The target is a winged helix-turn-helix domain-containing protein from an unclassified Bosea.

Target sequence: MALTVENASFDPISRMMSVNGDHVPLSRAEGIVIERFMRSLGRVVTKEQLAESIYSFNEEYTENAVEVHVHRVRRKLESSGARPSIRTVRGLGYIMVAESTS

Starting binder, a nanobody numbered sequentially along its chain: QVQLVESGGGLVQAGGSLRLSCAASRSTSNIFIGGWYRQAPGKQRELVADITSSGDTLYADSVKGRFTIARDNAKNTAYLQMNSLKPEDTAVYYCNADLIRGGGLELWGQGTQVTVSS

Backbone model:
């Protein structure tokens, strides 16, 4: 069943995202990031929790690599005109919020 | 066709500084220029710095404290101030932009060479 936050939706089966009905291309990691935030709307997601979603048990990762994936998703949300946004919570991680247009 | 144009690259001695800039080939409100990537020979292209429309920044660990990304919003121009340059920073630097309301599509510049001599 598709996850929907305001004008943005993500289908966990097809791994397709849309904003206002228009397809937004995502990498594999970006799809994992957006899904995690939509499922955790309004709650802080730590970098460790994101890494657990993106990387398998055997994969090494850096904190910087996680930050890059989140930043790319953040930019795609902004560029596509999505109303939900991802904010940094310093010292904790990130949070997706549903906001009014600014 | 709109193209991204990088400038400010060149040859510099270790410890020196350069300032890269990136702008569209013509005025447009359809793009947001906010990313800098680099690629050294034989290596994968990597993120160097990125800035969002809300002003949040991200830097690669290898450049934190030395590089600063900034935008001039009125000119839709992105800048990368590179201080304390090291030979390891030698690469082609590319700017990156998103199409505004264009479904997350990206534009890339042609690249500008930065060479840091020891």
């Amino acid at each position: 069943m598709a996850l929907t936050v305001e004008n943005a939706s993500f289908d966990p089966i097809s791994r397709m995202m849309s904003v206002n009905g228009d397809h937004v291309p995502l990498s594999r990691a970006e799809g994992i990031v957006i899904e995690r935030f939509m499922r955790s709307l309004g709650r802080v997601v730590t970098k460790e929790q994101l890494a657990e979603s993106i990387y398998s048990f055997n994969e090494e990762y850096t904190e910087n690599a996680v930050e890059v994936h989140v930043h790319r998703v953040r930019r795609k949300l902004e560029s596509s005109g999505a109303r939900p946004s991802i904010r940094t919570v310093r010292g904790l991680g990130y949070i997706m919020v549903a906001e009014s247009t600014s | 066709q709109v193209q991204l144009v990088e400038s400010g690259g060149g040859l510099v001695q270790a410890g020196g500084s350069l300032r890269l800039s990136c702008a569209a080939s013509r005025s447009t409100s359809n793009i947001f220029i906010g990313g800098w990537y680099r690629q050294a020979p034989g290596k994968q292209r990597e993120l160097v710095a990125d800035i969002t429309s809300s002003g949040d920044t991200l830097y690669a660990d290898s450049v934190k404290g030395r590089f600063t990304i900034a935008r001039d919003n009125a000119k839709n121009t992105a800048y990368l101030q590179m201080n304390s340059l090291k030979p390891e920073d030698t690469a082609v630097y590319y700017c990156n932009a998103d199409l505004i309301r264009g479904g997350g599509l990206e534009l890339w510049g042609q690249g500008t060479q930065v060479t840091v001599s020891s």

Nothing here comes from a measurement: every structure and every effect on binding is a prediction.

Q: The binder's Gly102, in CDR3, makes no steady contact with the target. What's G102R likely to do to binding?

A: Likely nothing much, and the starting design remains the current lead. The new arginine only grazes the target's Ser79. Position 102 probably lies too far out for its added length and charge to matter.

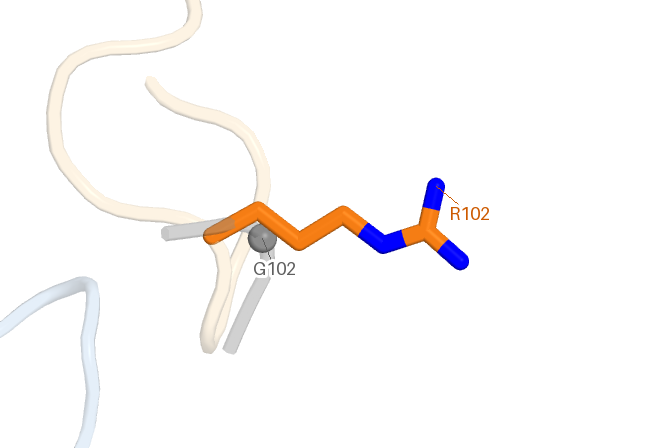
G102R has no target residue near enough to draw; in the close-ups, the old side chain is gray, the new one orange and target residues blue. Each close-up shows one of several predicted models, with close polar atoms joined by dashes; some don't hold up in repeat predictions, and the text doesn't count them.

Q: In the binder, Gly35 of CDR1 brushes the target's Arg75, while Thr52 of CDR2 rests against the target's His71 and Arg74. So if I introduce G35W and T52K, does binding go down?

A: Yes, it is predicted to drop, and the pair is set aside. The variant has no reliable docked position from which to read contacts. Tryptophan may need room that glycine left free, and lysine brings positive charge toward Arg74, but either mutation could be responsible.

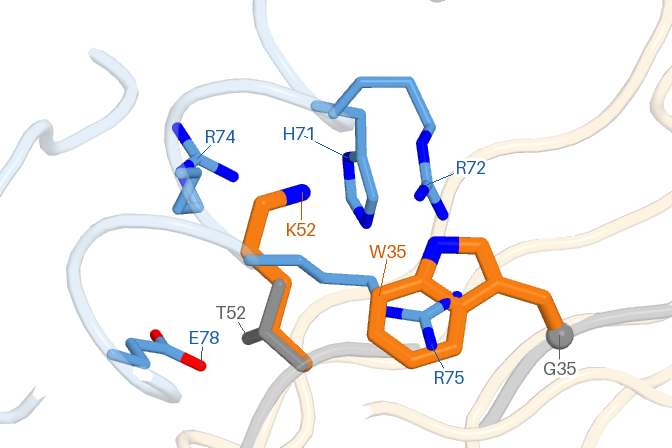
T52K and G35W are overlaid on the earlier pose, with target residues His71, Arg72, Arg74, Arg75 and Glu78.

Q: The binder's Asp50, in CDR2, lies against the target's His71 and Arg75 and forms a salt bridge with that arginine. Is D50F expected to increase the affinity of the binder for the target?

A: No; a decrease is expected, so Asp50 stays. The modelled complex becomes uncertain. Phenylalanine cannot pair with a positive charge as a carboxylate does, and losing the salt bridge is a plausible cause.

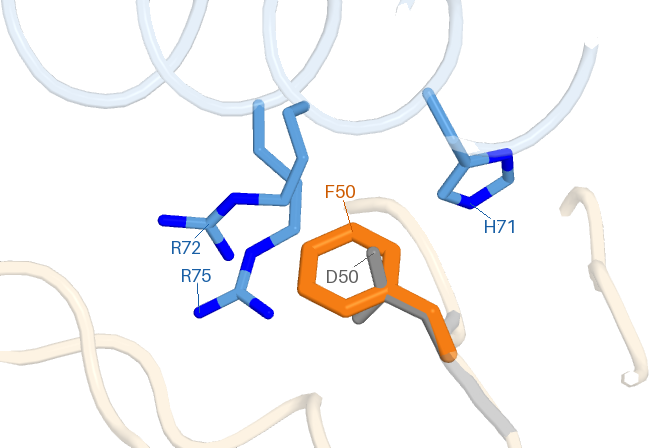
D50F is overlaid on the earlier pose beside the target's His71, Arg72 and Arg75.

Q: The binder's Leu58, in CDR2, sits on the target's Glu67, Val68 and His71, and its Gly104, in CDR3, skims the target's Lys76. What are L58R and G104Y together likely to do to binding?

A: Likely diminish it, and neither is kept. No dependable binding arrangement emerges. Arginine could reach for Glu67 in principle, but it may suit the nonpolar Val68 less well than leucine does. Tyrosine could also crowd or stiffen CDR3, and the two effects cannot be separated.

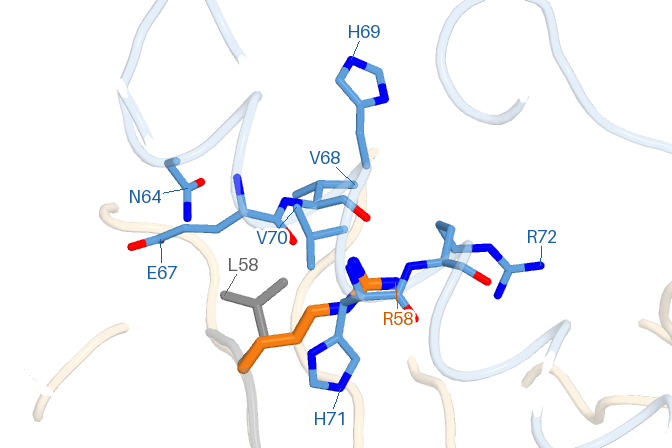
L58R is overlaid on the earlier pose near the target's Asn64 and the stretch from Glu67 to Arg72.

Q: The binder's Asp98, in CDR3, presses against the target's Arg75 and Ser79, with a salt bridge to the first and a hydrogen bond to the second. So if I introduce D98G, does binding go down?

A: Yes, the prediction is that it drops, and the current lead is unchanged. The variant cannot be placed on the target with confidence. Glycine leaves no polar side chain to offer Arg75, and it may also make the loop floppier.

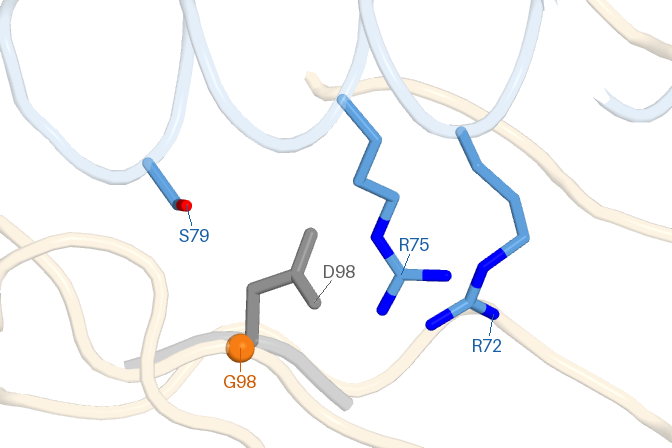
D98G is shown with the target's Arg72, Arg75 and Ser79.

Q: The binder's Gly35 lies at the edge of the target's Arg75, and its Thr52 meets His71 and Arg74. Is the combination of G35Q and T52N expected to increase affinity?

A: No; a decrease is expected, and both are dropped. How this variant would dock is unclear. Neither residue adds charge, so the trouble may be shape: glutamine takes more space than glycine, and asparagine lacks threonine's methyl group. The blame cannot be assigned to either one.

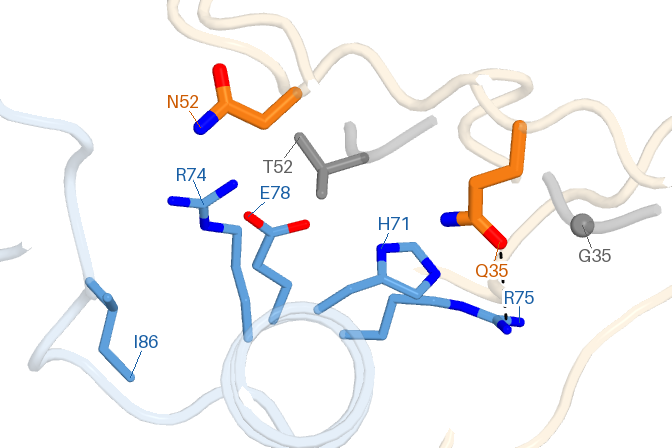
T52N and G35Q are shown with the target's His71, Arg74, Arg75, Glu78 and Ile86.

Q: The binder's Asp50 touches the target's His71 and pairs its charge with Arg75. What's D50H likely to do to binding?

A: Likely diminish it, so the aspartate is retained. The prediction settles on no trustworthy pose. Histidine can form hydrogen bonds but has no negative charge, which suggests that polarity alone is not enough here.

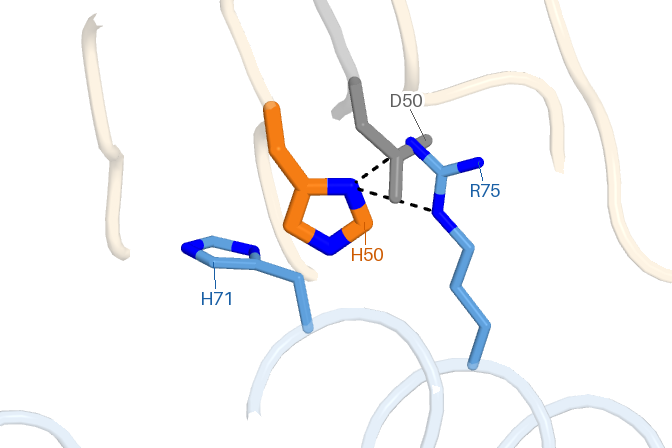
D50H is shown with the target's His71 and Arg75.

Q: The binder's Gly35 makes only glancing contact with the target's Arg75. So if I introduce G35K by itself, does binding go down?

A: Yes, computed binding drops, and glycine stays. The binder's placement is again doubtful. Lysine may repel Arg75, but the variants with uncharged tryptophan and glutamine here also lost ground. Lack of room would fit all three, although only lysine is tested alone.

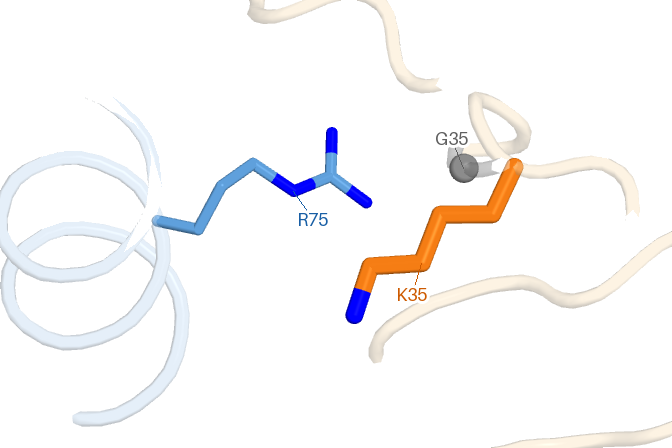
G35K is shown with the target's Arg75.

Q: The binder's Thr52 nestles against the target's His71 and Arg74. Is T52W expected to increase the affinity of the binder for the target?

A: No; a decrease is expected, and the starting design is still the current lead. There is no convincing model of the complex. Tryptophan can stack on histidine or arginine, but this spot seems to suit compact threonine, in keeping with the lysine and asparagine variants.

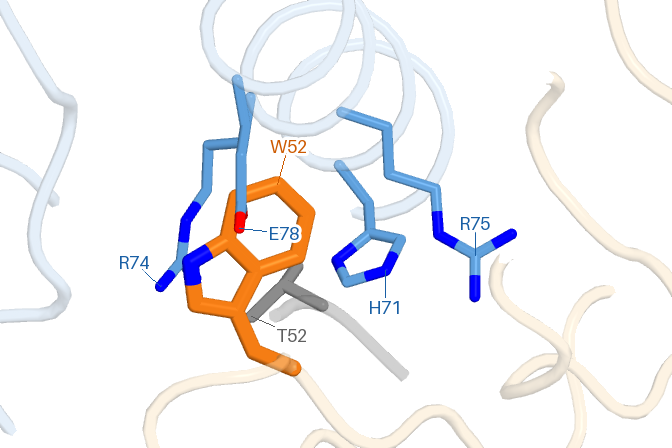
T52W is shown with the target's His71, Arg74, Arg75 and Glu78.

Q: In the binder's CDR2, Ile51 lightly touches the target's His71 and Arg75, while Leu58 covers Glu67, Val68 and His71. What are I51S and L58V likely to do to binding?

A: Likely enhance it greatly, and this variant becomes the current lead. Ser51 forms a backbone hydrogen bond with His71, and Val58 keeps the same partners as leucine. Elsewhere, the binder's Phe32 and Thr52 come to rest on Arg75, and its Ser54 gains a backbone hydrogen bond with Glu78. These scattered gains suggest that CDR2 seats better along the target helix, though this variant cannot show which mutation does the work.

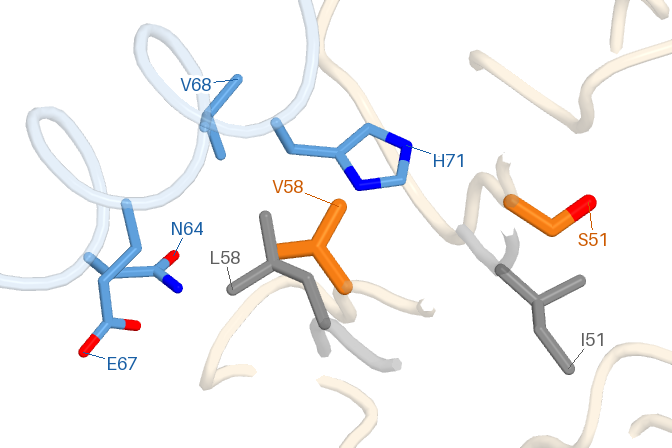
L58V and I51S are shown with the target's Asn64, Glu67, Val68 and His71.

Q: The binder's Ser51 now has a backbone hydrogen bond with the target's His71, and its Gly103, in CDR3, skims the target loop at His23, Val24 and Pro25. So if I introduce S51I and G103N, does binding go down?

A: Yes, it is predicted to drop sharply, so the current lead keeps serine and glycine. Ile51 merely brushes His71 and Arg75, and Asn103 grazes His23 and Pro25. The binder's Asp98 gains packing against Arg75, but Phe32 and Thr52 lose theirs, and Thr52 also loses a hydrogen bond to Glu78. Much of the previous gain in contacts is undone with Val58 still present, which points toward position 51, although Asn103 may contribute.

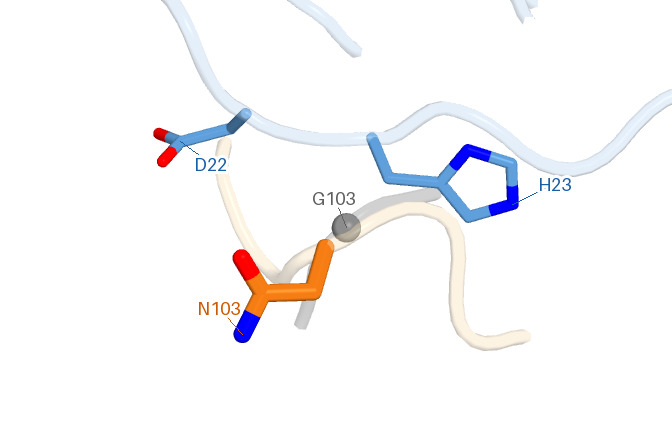
G103N is shown with the target's Asp22 and His23.

Q: In the binder's CDR3, Gly104 just reaches the target's Pro25, and Glu106 forms salt bridges with the target's Arg72 and Arg75. Is the pair G104N and E106L expected to increase affinity?

A: No; a large decrease is expected, and neither is carried forward. No reliable pose is found. Leucine cannot balance the arginines' charge, which is a likely cost. However, both variants that replace Gly104 fare worse, so the loop may need that glycine too.

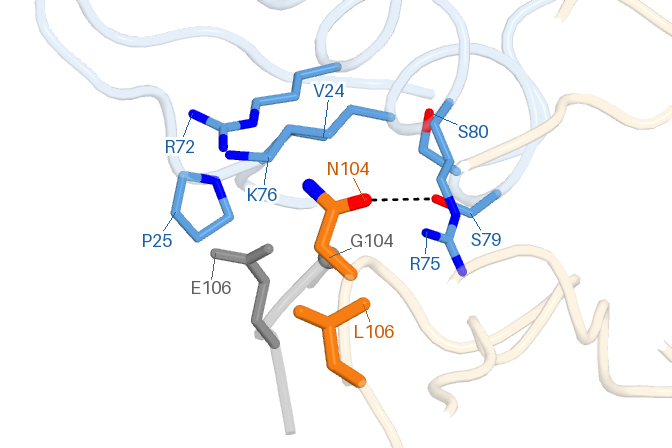
G104N and E106L are shown with the target's Val24, Pro25, Arg72, Arg75, Lys76, Ser79 and Ser80.

Q: The binder's Ser53, in CDR2, hydrogen-bonds to the target's Glu78 through both backbone and side chain. What's S53R likely to do to binding?

A: Likely enhance it, and Arg53 joins the current lead. The backbone bond survives, but the side-chain bond goes, as does the packing of the binder's Phe32 on Arg75. The contacts do not explain the gain. A positive charge near Glu78 may help, although no salt bridge appears.

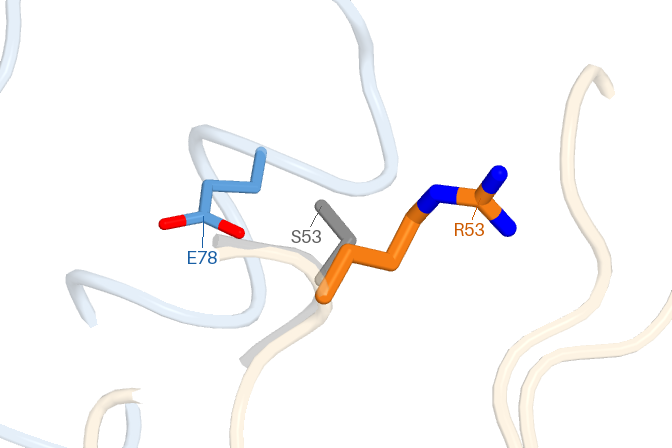
S53R is shown with the target's Glu78.

Q: The binder's Asp98 lies against the target's Arg75 and Ser79, making a salt bridge and a hydrogen bond respectively. So if I introduce D98S, does binding go down?

A: No, it is predicted to go up, and this variant becomes the current lead. Ser98 hydrogen-bonds to Arg75, and the binder's framework residue Tyr37 now leans on Arg72. Some packing disappears: the binder's Asp50 on Arg75, Asp56 on Arg74 and Val58 on Glu67. The net gain is not obvious from these changes. Since glycine did worse here in the starting design, the position may need a small hydrogen-bonding side chain more than a charge.

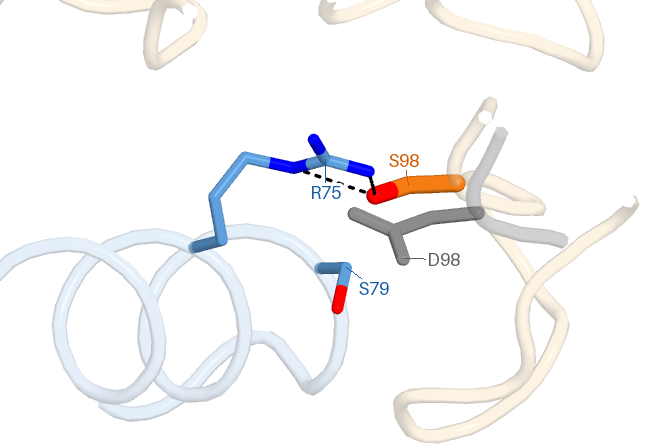
D98S is shown with the target's Arg75 and Ser79.

Q: The binder's Gly34, in CDR1, brushes the target's Arg75, and its Asn96, in CDR3, hydrogen-bonds to the same arginine. Are G34E and N96F together expected to increase affinity?

A: No; a steep decrease is expected, and both are discarded. The docking becomes too uncertain to interpret. Phenylalanine cannot keep asparagine's hydrogen bond, and glutamate, despite its complementary charge, may not fit where glycine was. Either could spoil the fit around Arg75.

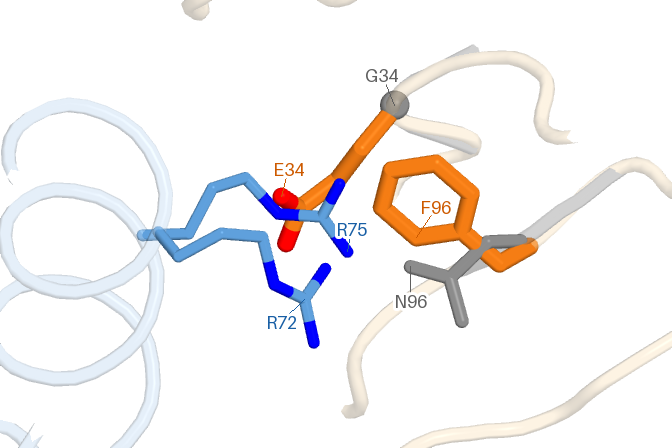
N96F and G34E are overlaid on the earlier pose beside the target's Arg72 and Arg75.

Q: In the current lead, the binder's Ser51 is only in faint contact with the target's His71 and Arg75. What's S51E likely to do to binding?

A: Likely little or nothing, so serine stays. Glu51 touches the same residues just as lightly and forms no salt bridge. Serine's small size therefore seems inessential. Taken with the isoleucine variants, this hints that a polar residue, or one without isoleucine's branched shape, lets CDR2 sit well.

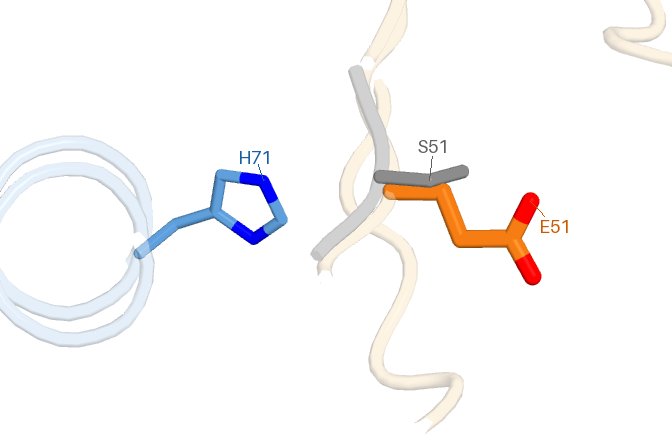
S51E is shown with the target's His71.

Q: The binder's Asp50 now rests on and hydrogen-bonds to the target's His71 while keeping its salt bridge with Arg75. The binder's Gly103 skims the target's His23, Val24, Pro25, Ser79 and Ser80. So if I introduce D50Y and G103H, does binding go down?

A: Yes, modelled binding drops a long way, and the current lead stands. The variant finds no credible position on the target. Tyrosine removes the negative charge, as phenylalanine and histidine did at position 50, though the added bulk at 103 could also hurt.

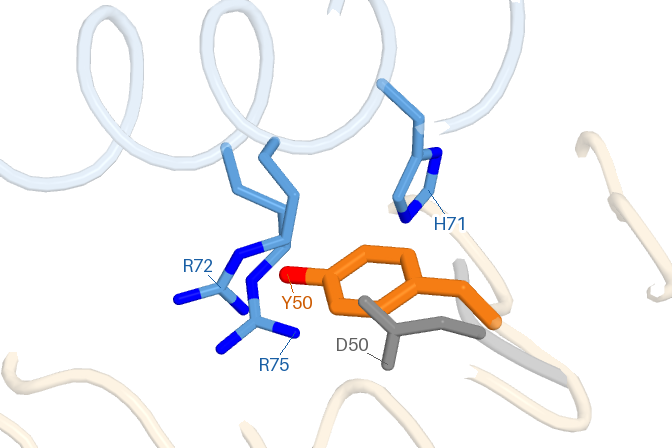
D50Y is overlaid on the earlier pose beside the target's His71, Arg72 and Arg75.

Q: The binder's Asp50 links the target's His71 and Arg75 by a hydrogen bond and a salt bridge. Is D50G expected to increase the affinity of the binder for the target?

A: No; a large decrease is expected, and Asp50 remains. The bound arrangement is once more unresolved. Glycine adds no bulk, so crowding cannot explain all the losses at this position. Every replacement lacks the carboxylate, which is probably what matters.

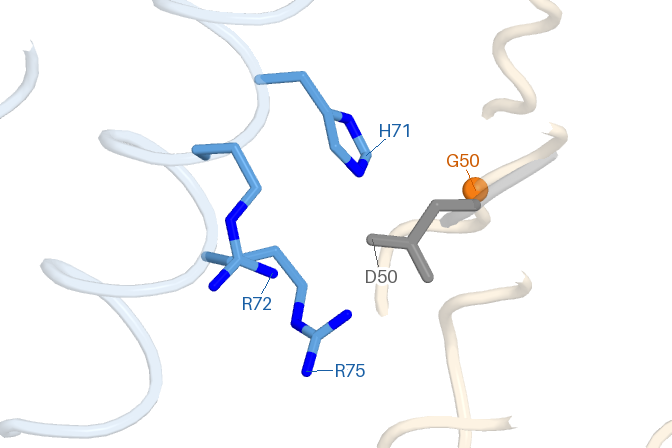
D50G is overlaid on the earlier pose beside the target's His71, Arg72 and Arg75.

Q: The binder's Val58 now rests on the target's His71. What's V58L likely to do to binding?

A: Likely nothing of note, and valine is kept. Leucine reaches Glu67 and Val68 as well as His71, and the binder's framework residue Leu47 also settles against His71, without a predicted benefit. Either aliphatic residue appears to serve, which supports I51S as the main source of the earlier large gain.

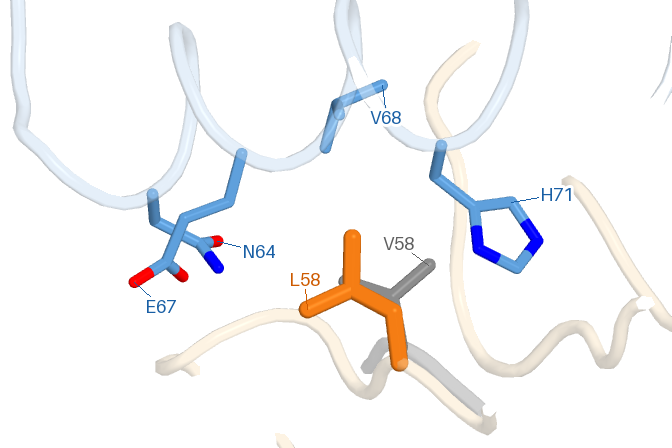
V58L is shown with the target's Asn64, Glu67, Val68 and His71.

The best design overall carries I51S, S53R, L58V and D98S. It is predicted to bind far better than the starting design, and its interface is modelled with confidence.

Final sequence: QVQLVESGGGLVQAGGSLRLSCAASRSTSNIFIGGWYRQAPGKQRELVADSTRSGDTVYADSVKGRFTIARDNAKNTAYLQMNSLKPEDTAVYYCNASLIRGGGLELWGQGTQVTVSS

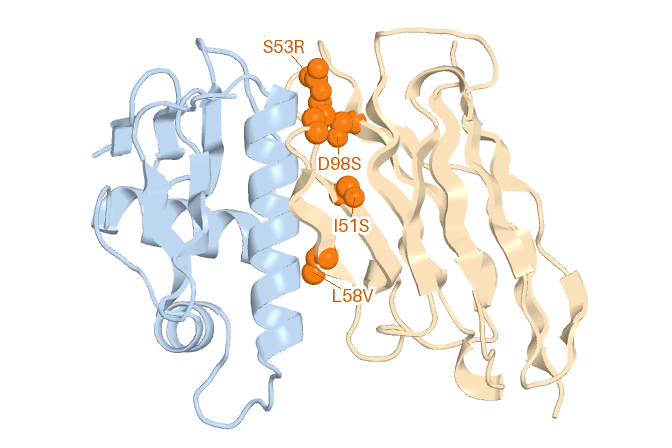
The whole final complex is shown with the target in pale blue, the binder in pale orange and the side chains that differ from the start as orange spheres.

Q: What does this target want from a binder?

A: The predictions favor a binder that follows the target's helical face from Asn64 to Glu78 and meets its arginines with acidic or small polar side chains. The target's Arg75 is central, taking a salt bridge from the binder's Asp50 and hydrogen bonds from Asn96 and Ser98. The case for Asp50, which also holds His71, is the strongest. On either side, the binder's Glu106 and Tyr37 engage Arg72, and Asp56 pairs with Arg74, although none of these is tested alone.

In CDR2, the predictions favor serine or glutamate over isoleucine at 51, compact threonine at 52, arginine over serine at 53, and valine or leucine at 58 against the target's His71. The binder's Arg53 and Ser54 make backbone hydrogen bonds with Glu78. At the other end of the site, its Leu47 covers Val68, and Tyr59 and Asp61 make backbone hydrogen bonds with Asn64.

The predictions argue against removing the charge at binder position 50, enlarging Gly35 or Thr52, or stripping the side chain from 98. Replacing Gly34, Asn96, Gly103, Gly104 or Glu106 also looks risky, though that evidence comes only from paired mutations.